# Shaping a helical minibinder against a MurR/RpiR family regulator

The target was a MurR/RpiR family transcriptional regulator from Enterocloster aldenensis, and the sequence used may be just one domain of it.

Target sequence: MNLEALISQYYKNLNSNDMIVLNYIMQHKKECISMNISRLSSECSISTASIVRTMKKLGFSGYSEFKFLLKGQDSDNTAPTLYREYVRFGLESKETTG

The starting design was a helical minibinder of 82 residues: SVAREFERRLGARIEREIERSLGDEREAERVFFFVNIRLTESLKFARRQGDREIAEVFANLGRALARRKREAERLFAARRAA

Here is the predicted structure of the unmutated complex.
Amino acid sequence: MNLEALISQYYKNLNSNDMIVLNYIMQHKKECISMNISRLSSECSISTASIVRTMKKLGFSGYSEFKFLLKGQDSDNTAPTLYREYVRFGLESKETTG
Amino acid sequence: SVAREFERRLGARIEREIERSLGDEREAERVFFFVNIRLTESLKFARRQGDREIAEVFANLGRALARRKREAERLFAARRAA
């Protein structure tokens, strides 16, 4: 499960504060894996209570469960969609020219 | 170059998606959010791979997206004031 898909699934229930938290996490995935909720709260300027509510909206019991899933799921192994599109585009361009 | 042509095509696709969304401020905000996330993820990945040419493409598109977002915000503000 990828975080972008999860946000898209629940998007209509997310408010501005939820989006601030989630945007920060998307931009700083590796740092957030080892970041406690107090540090995340400070980085986003969003209360810890609001962060917990954001995590619950996404179907997690709290930040710790979210972080555990983030660590186990969002490794560096999978190339992002647009990067994969670029690779495919380059291969198709060579074949078309050839 | 392959990178320049990809930049042009992806940029055009992004602009079409934005244009289709401008009828609804909430929809436009959603489009900008997800396009920004996808560009940012791809930029970071390209940098980690040392793939400088495509990293520049994603960075260019990210800056263009930020400019376009401010333009759209001005459009919506003008609509609210009317």

The site had two main parts. One lay in the target's N-terminal helices, from Glu4 to Lys29, and faced the binder's second helix. The other ran from Ala79 through a helix bearing Leu82, Tyr83, Tyr86 and Phe89, and met the binder's first, second and third helices.

Every structure and outcome here was predicted by computer, and none has been tested experimentally. Each variant was made from, and compared with, the best design up to that point, called the current lead.

1. Val2→Pro, at the start of the binder's first helix, left predicted binding unchanged. Valine had rested against the target's Phe89, whereas proline only grazed Phe89 and Ser93. Proline is often tolerated in a helix's first turn, and this peripheral contact seemed to matter little. The starting design stayed the lead.

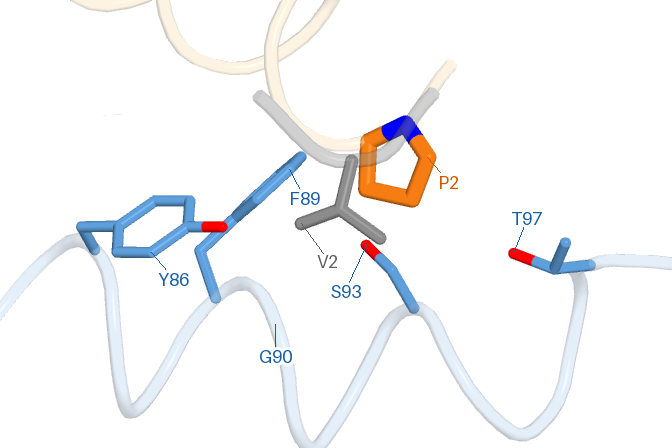
Val2→Pro near the target's Phe89 and Ser93, with the old side chain in gray, the new one in orange and target residues in blue. The close-ups each come from a single predicted structure, whose polar contacts are dashed; the text goes by what most predictions agree on, which may be fewer bonds.

2. Val2→Ile/Phe58→Tyr was expected to be a weaker binder and was dropped. In the current lead, Val2 touched the target's Phe89, and Phe58, in the third helix, lay against the target's Leu82 and Tyr83. The variant could not be placed reliably, so its contacts were unknown. An added hydroxyl might sit poorly in the greasy surroundings of position 58, but the two mutations could not be separated.

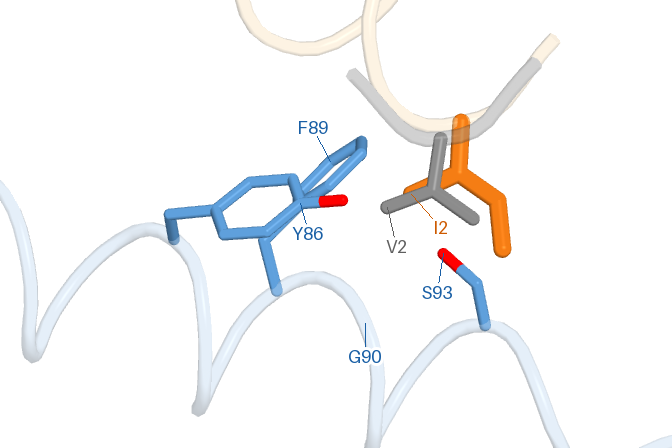
Val2→Ile with the target's Tyr86, Phe89, Gly90 and Ser93.

3. With Ala46→Tyr in the second helix, predicted affinity decreased. The alanine's methyl group had sat against the target's Tyr83. A large ring may not have fitted there, although the modelled complex was too uncertain to show a clash. Alanine was kept.

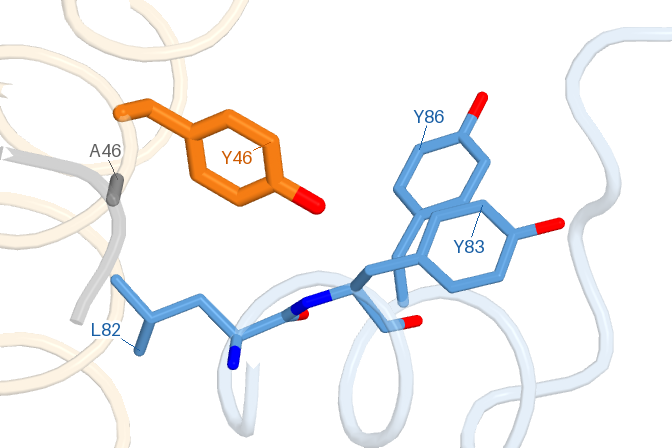
Ala46→Tyr with the target's Leu82, Tyr83 and Tyr86.

4. Arg38→Lys, midway along the second helix, reduced predicted binding. Arginine had formed a salt bridge with the target's Glu4 and leaned on both Glu4 and Leu82. Lysine retained the positive charge, which was apparently not enough, but no trustworthy binding arrangement emerged to explain why. The mutation was discarded.

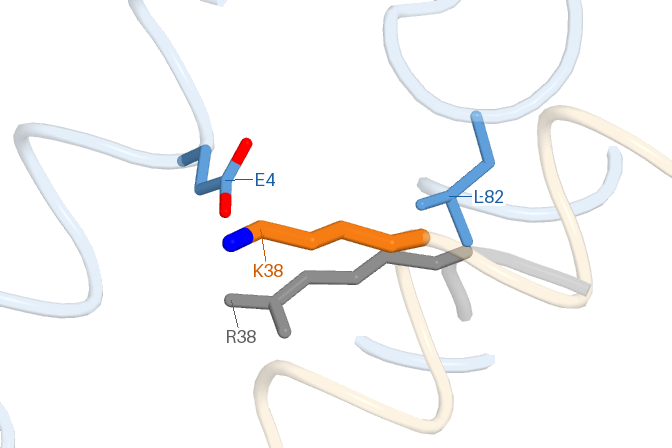
Arg38→Lys with the target's Glu4 and Leu82.

5. Thr40→Ser/Ile54→Gly was expected to be a stronger binder and became the current lead. In the second helix, Thr40 had simply touched the target's Gln27, while serine hydrogen-bonded to it. In the third, Ile54 had pressed against the target's Tyr83 and Tyr86, while glycine made a hydrogen bond to Tyr86 through its backbone. The binder's Phe58 also reached Tyr86 and its Asp51 settled against Tyr83, though its Leu39 lost touch with Leu82. Removing bulk may have let the tyrosines nestle closer, but neither mutation was tested alone.

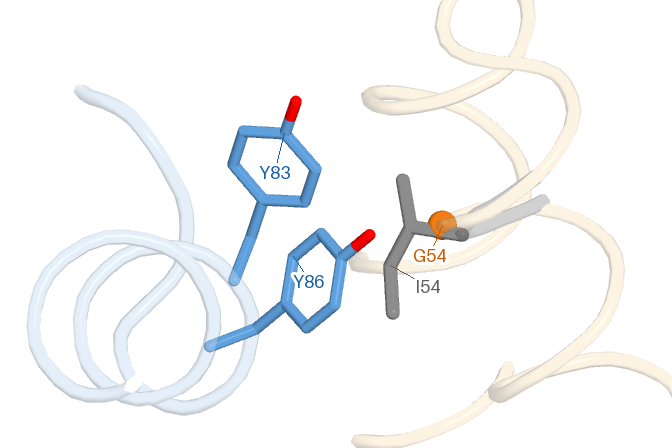
Ile54→Gly with the target's Tyr83 and Tyr86.

6. Predicted affinity increased greatly with Arg38→Gln, which was carried forward. Glutamine gave up the salt bridge to the target's Glu4 but stayed against Leu82. Further along the helix, the binder's Arg30 took over from its Arg26 in hydrogen-bonding to the backbone of the target's Leu14, and gained contacts with Lys12 and Met19. Together with the lysine result, this suggested that a shorter, neutral side chain suited the spot beside Leu82 better than a long, charged one, perhaps by letting the helix seat differently.

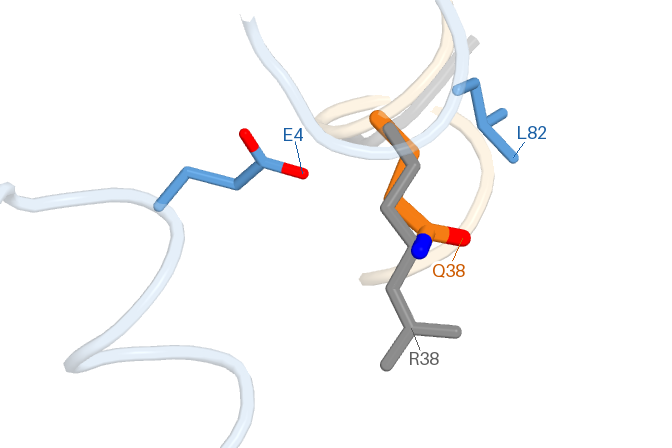
Arg38→Gln with the target's Glu4 and Leu82.

7. Arg30→Met/Lys44→Arg, both in the second helix, sharply reduced predicted binding and was rejected. Methionine preserved Arg30's contacts with the target's Tyr11, Lys12 and Met19, but its side chain could not donate the hydrogen bond to Leu14's backbone. The binder's Arg26 picked up that bond without rescuing the design. At position 44, arginine bonded to the backbone of the target's Met26 just as lysine had. Position 30 was therefore the likelier cause, though the pair could not prove it.

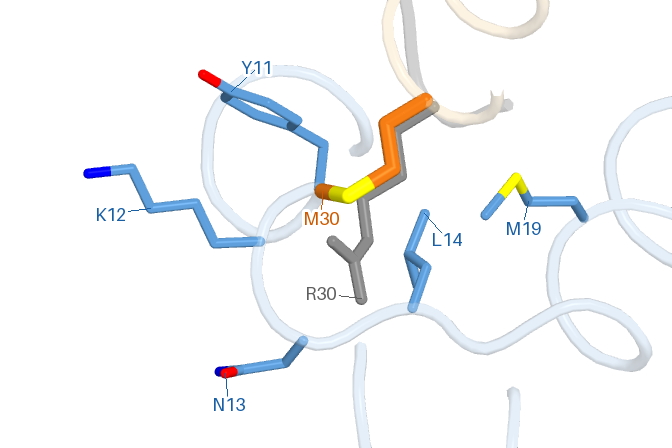
Arg30→Met with the target's Tyr11, Lys12, Leu14 and Met19.

8. Arg30→Phe on its own was expected to be a much weaker binder. The ring lay against the target's Tyr11, Leu14 and Met19, but the hydrogen bond to Leu14's backbone disappeared, as did the contact between the binder's Phe34 and Tyr11. Both nonpolar replacements had now fared badly. Arginine, which stayed, probably suited this place because its stem could lie along hydrophobic residues while its tip satisfied a backbone carbonyl in the loop.

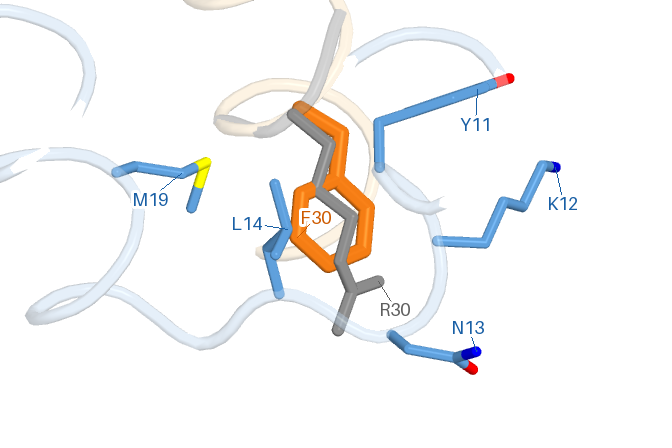
Arg30→Phe with the target's Tyr11, Lys12, Leu14 and Met19.

9. Predicted binding improved with Phe34→Leu, and this variant became the current lead. From the second helix, leucine touched the same target residues as phenylalanine: Ile7, Ser8 and Tyr11. Elsewhere, the binder's Phe45 lost contact with the target's Asn77. The contacts did not explain the gain, although a smaller, more flexible hydrophobic group may have fitted the helix surface more comfortably.

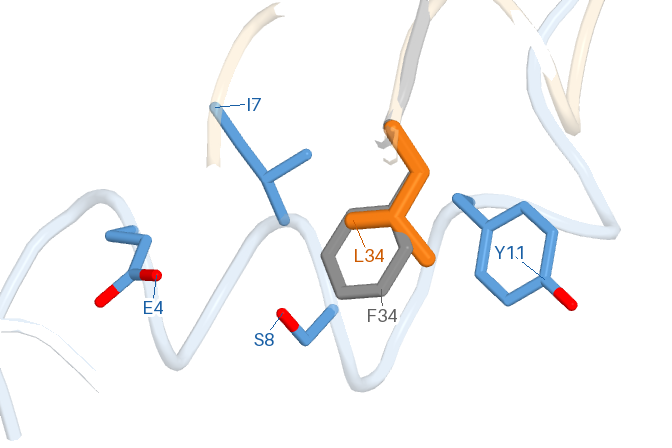
Phe34→Leu with the target's Glu4, Ile7, Ser8 and Tyr11.

10. Glu29→Leu, early in the second helix, made no appreciable difference to predicted affinity. Glutamate had hydrogen-bonded to the target's Ser16 and rested on Met19, while leucine merely brushed Met19. A hydrogen bond at the rim competes with water and may have been worth little. The current lead was retained.

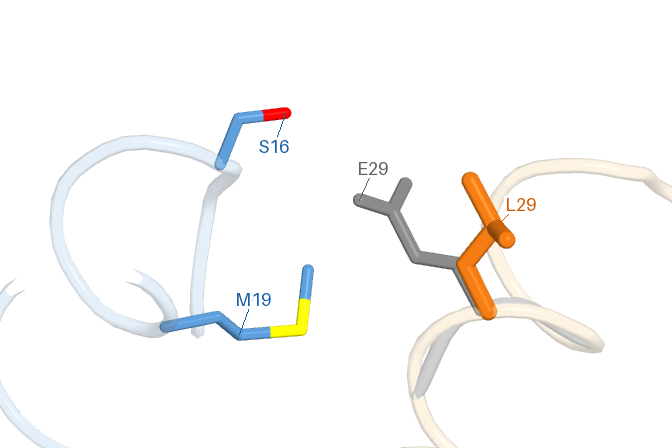
Glu29→Leu with the target's Ser16 and Met19.

11. For Glu5→Lys/Phe6→Ile in the first helix, predicted binding was unchanged. Glu5 had leaned on the target's Phe89, whereas lysine only skimmed Ser93. Isoleucine kept Phe6's contacts with the target's Tyr86 and Phe89 but lost Glu85. The binder's Leu10 moved from Leu82 to Tyr86 and Phe89, and its Arg9 formed a salt bridge with the target's Glu92. These gains and losses may have cancelled, and neither mutation was kept.

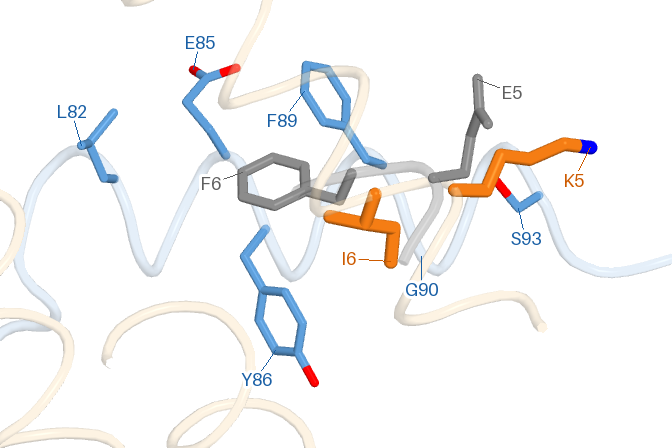
Glu5→Lys/Phe6→Ile with the target's Glu85, Tyr86, Phe89 and Ser93.

12. Arg26→Phe was expected to bind about as well as the current lead and was not adopted. By now this arginine, near the start of the second helix, only grazed the target's Asn15 and Ser16, and phenylalanine found no consistent partner. With Arg30 holding the Leu14 backbone, position 26 seemed to have little left to do.

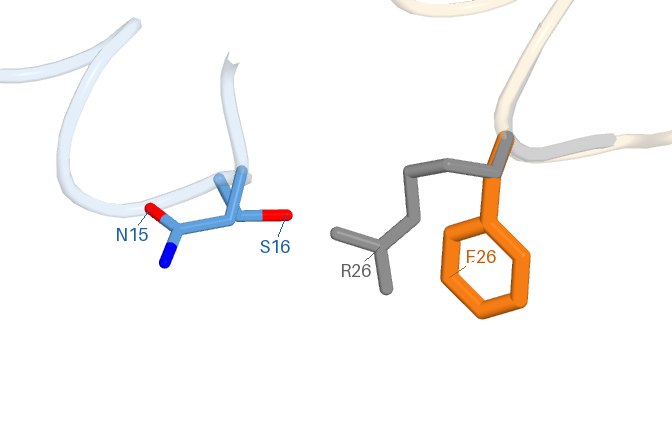
Arg26→Phe with the target's Asn15 and Ser16.

13. Predicted affinity decreased steeply with Phe33→Tyr/Ile37→Gly, and the variant was abandoned. At the centre of the second helix, Phe33 had nestled among the target's Ile7, Leu14, Met19, Leu22 and Asn23, with Ile37 alongside on Ile7 and Met26. Neither replacement held a stable contact, and the binder shifted position, pulling its Arg30 off Tyr11 and Lys12. A hydroxyl in a mostly nonpolar pocket could have done this, as could a glycine that removed packing and loosened the helix. Their shares were unknown.

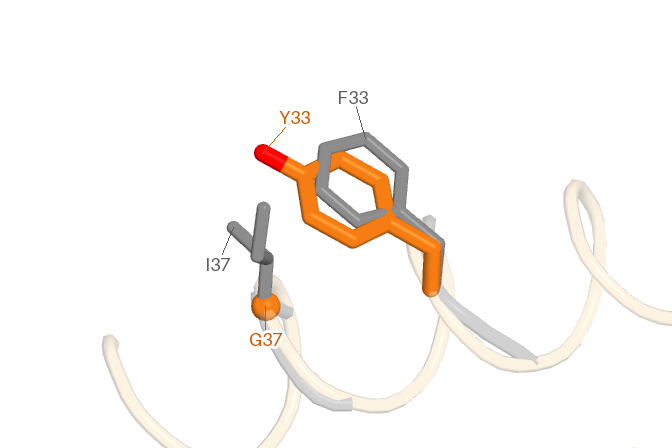
Phe33→Tyr/Ile37→Gly, with the previous binder overlaid on the variant's pose and no target residue near enough to be drawn.

14. Ser42→Ala, in the second helix, left predicted affinity where it was. Serine had touched the target's Tyr83 and hydrogen-bonded to its backbone. Alanine gave up the bond and tucked against Leu82 and Tyr83, which suggested that the hydroxyl was dispensable. Serine remained in the lead.

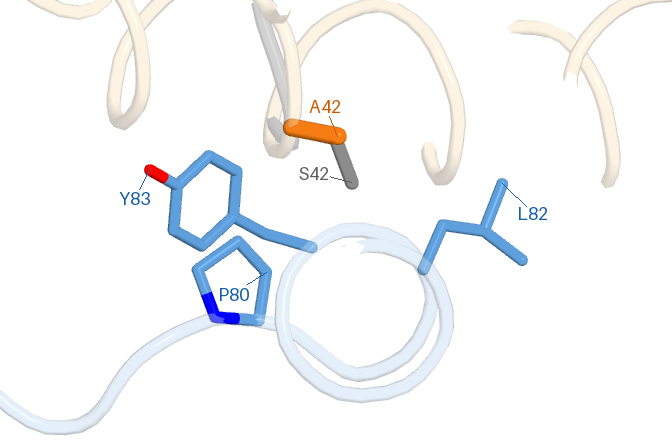
Ser42→Ala with the target's Pro80, Leu82 and Tyr83.

15. Phe6→Glu/Phe45→Ile was expected to be a far weaker binder and was set aside. In the first helix, glutamate still touched the target's Tyr86 and Phe89 and added a hydrogen bond to Gly90's backbone, but it put a charge against aromatic rings. In the second, isoleucine met the same target residues as Phe45: Ala79, Pro80 and Tyr83. Meanwhile the binder's Leu34, Glu41 and Ala46 lost their contacts with Ile7, Pro80 and Tyr83, respectively. Either the poorly solvated charge or the missing ring at position 45 could have been responsible.

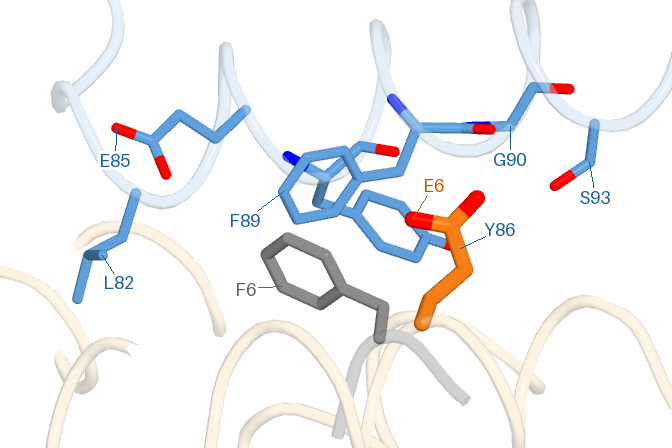
Phe6→Glu with the target's Glu85, Tyr86, Phe89 and Gly90.

16. Predicted binding was reduced by Ser42→Asn, so it was not kept. Where serine had bonded to the backbone of the target's Tyr83, asparagine bonded to the backbones of both Leu82 and Tyr83 and pressed on Pro80 and Leu82. However, the binder's Gln38 and Leu39 came off Leu82, and its Glu41 came off Pro80. Since alanine had been tolerated, the larger side chain probably crowded out its neighbours at a cost the extra hydrogen bonding could not repay.

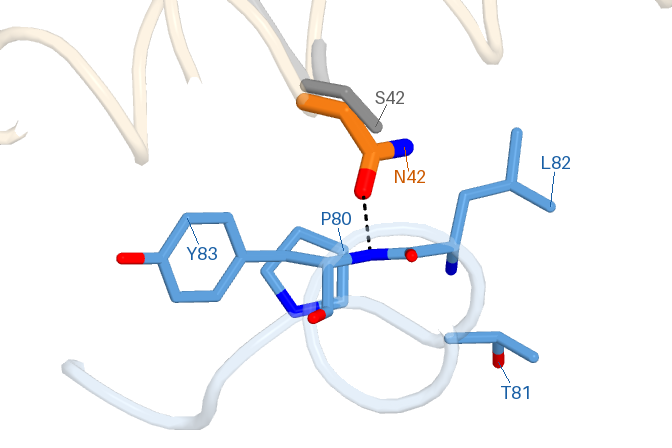
Ser42→Asn with the target's Pro80, Leu82 and Tyr83.

17. Arg26→Lys/Ile37→Val, both in the second helix, produced no clear change in predicted affinity. Lysine lost arginine's faint contacts with the target's Asn15 and Ser16. Valine stayed on the target's Ile7 and exchanged Met26 for Glu4. A slightly smaller branched hydrophobic residue thus seemed acceptable at position 37, but the current lead stood.

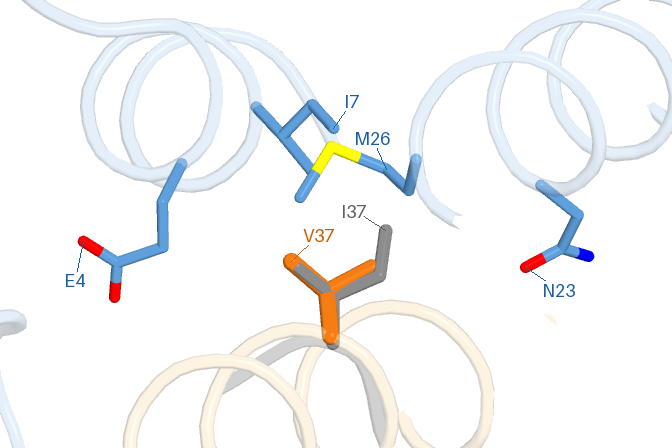
Ile37→Val with the target's Glu4, Ile7, Asn23 and Met26.

18. With Glu27→Asp, early in the second helix, predicted binding was unchanged. Neither acidic side chain made a lasting contact with the target, so shortening it presumably had little to affect. The mutation was not carried forward.

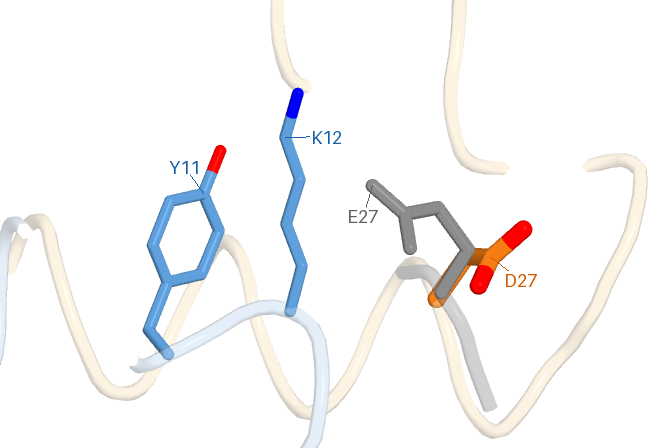
Glu27→Asp with the target's Tyr11 and Lys12.

The best design overall was variant 9, carrying Phe34→Leu/Arg38→Gln/Thr40→Ser/Ile54→Gly. Its interface was modelled with confidence, and it was expected to be a much stronger binder than the starting design.

Final sequence: SVAREFERRLGARIEREIERSLGDEREAERVFFLVNIQLSESLKFARRQGDREGAEVFANLGRALARRKREAERLFAARRAA

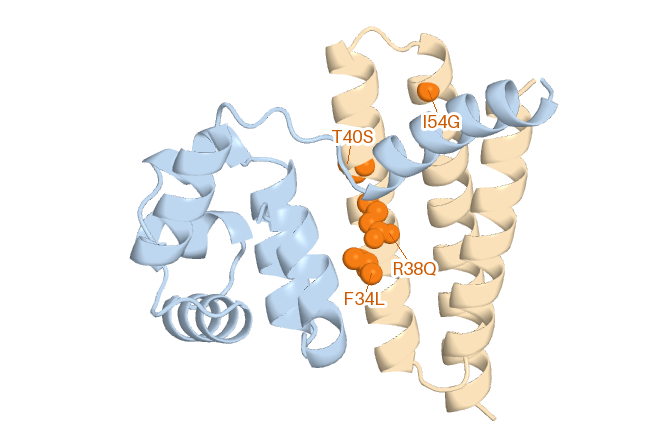
The whole final complex, with the target in pale blue, the binder in pale orange and the side chains that differ from the start as orange spheres.

## What the predictions favor

Against the target's N-terminal helices, the predictions favored a hydrophobic stripe on the binder's second helix: phenylalanine at 33 in the pocket around Met19 and Leu22, leucine at 34 against Ile7 and Tyr11, and isoleucine or valine at 37. Arginine at binder position 30 supplied both packing and a hydrogen bond to the target's Leu14 backbone. At 38, beside the target's Leu82, neutral glutamine was preferred even at the cost of a salt bridge.

Around the target's Tyr83 and Tyr86, the predictions favored small residues: serine or alanine at binder position 42, alanine at 46, and glycine at 54, which was tested only together with serine at 40. Larger hydrophobic residues framed them, with phenylalanine at 45 and 58 and phenylalanine or isoleucine at 6. Binder positions 2, 26, 27 and 29 tolerated change but yielded no predicted gain.

The predictions argued against nonpolar replacements at binder position 30, a positive charge at 38 and extra bulk at 42 or 46. Tyrosine at 33 or 58, glycine at 37, glutamate at 6 and isoleucine at 45 also deserve caution, although each was seen only alongside another mutation.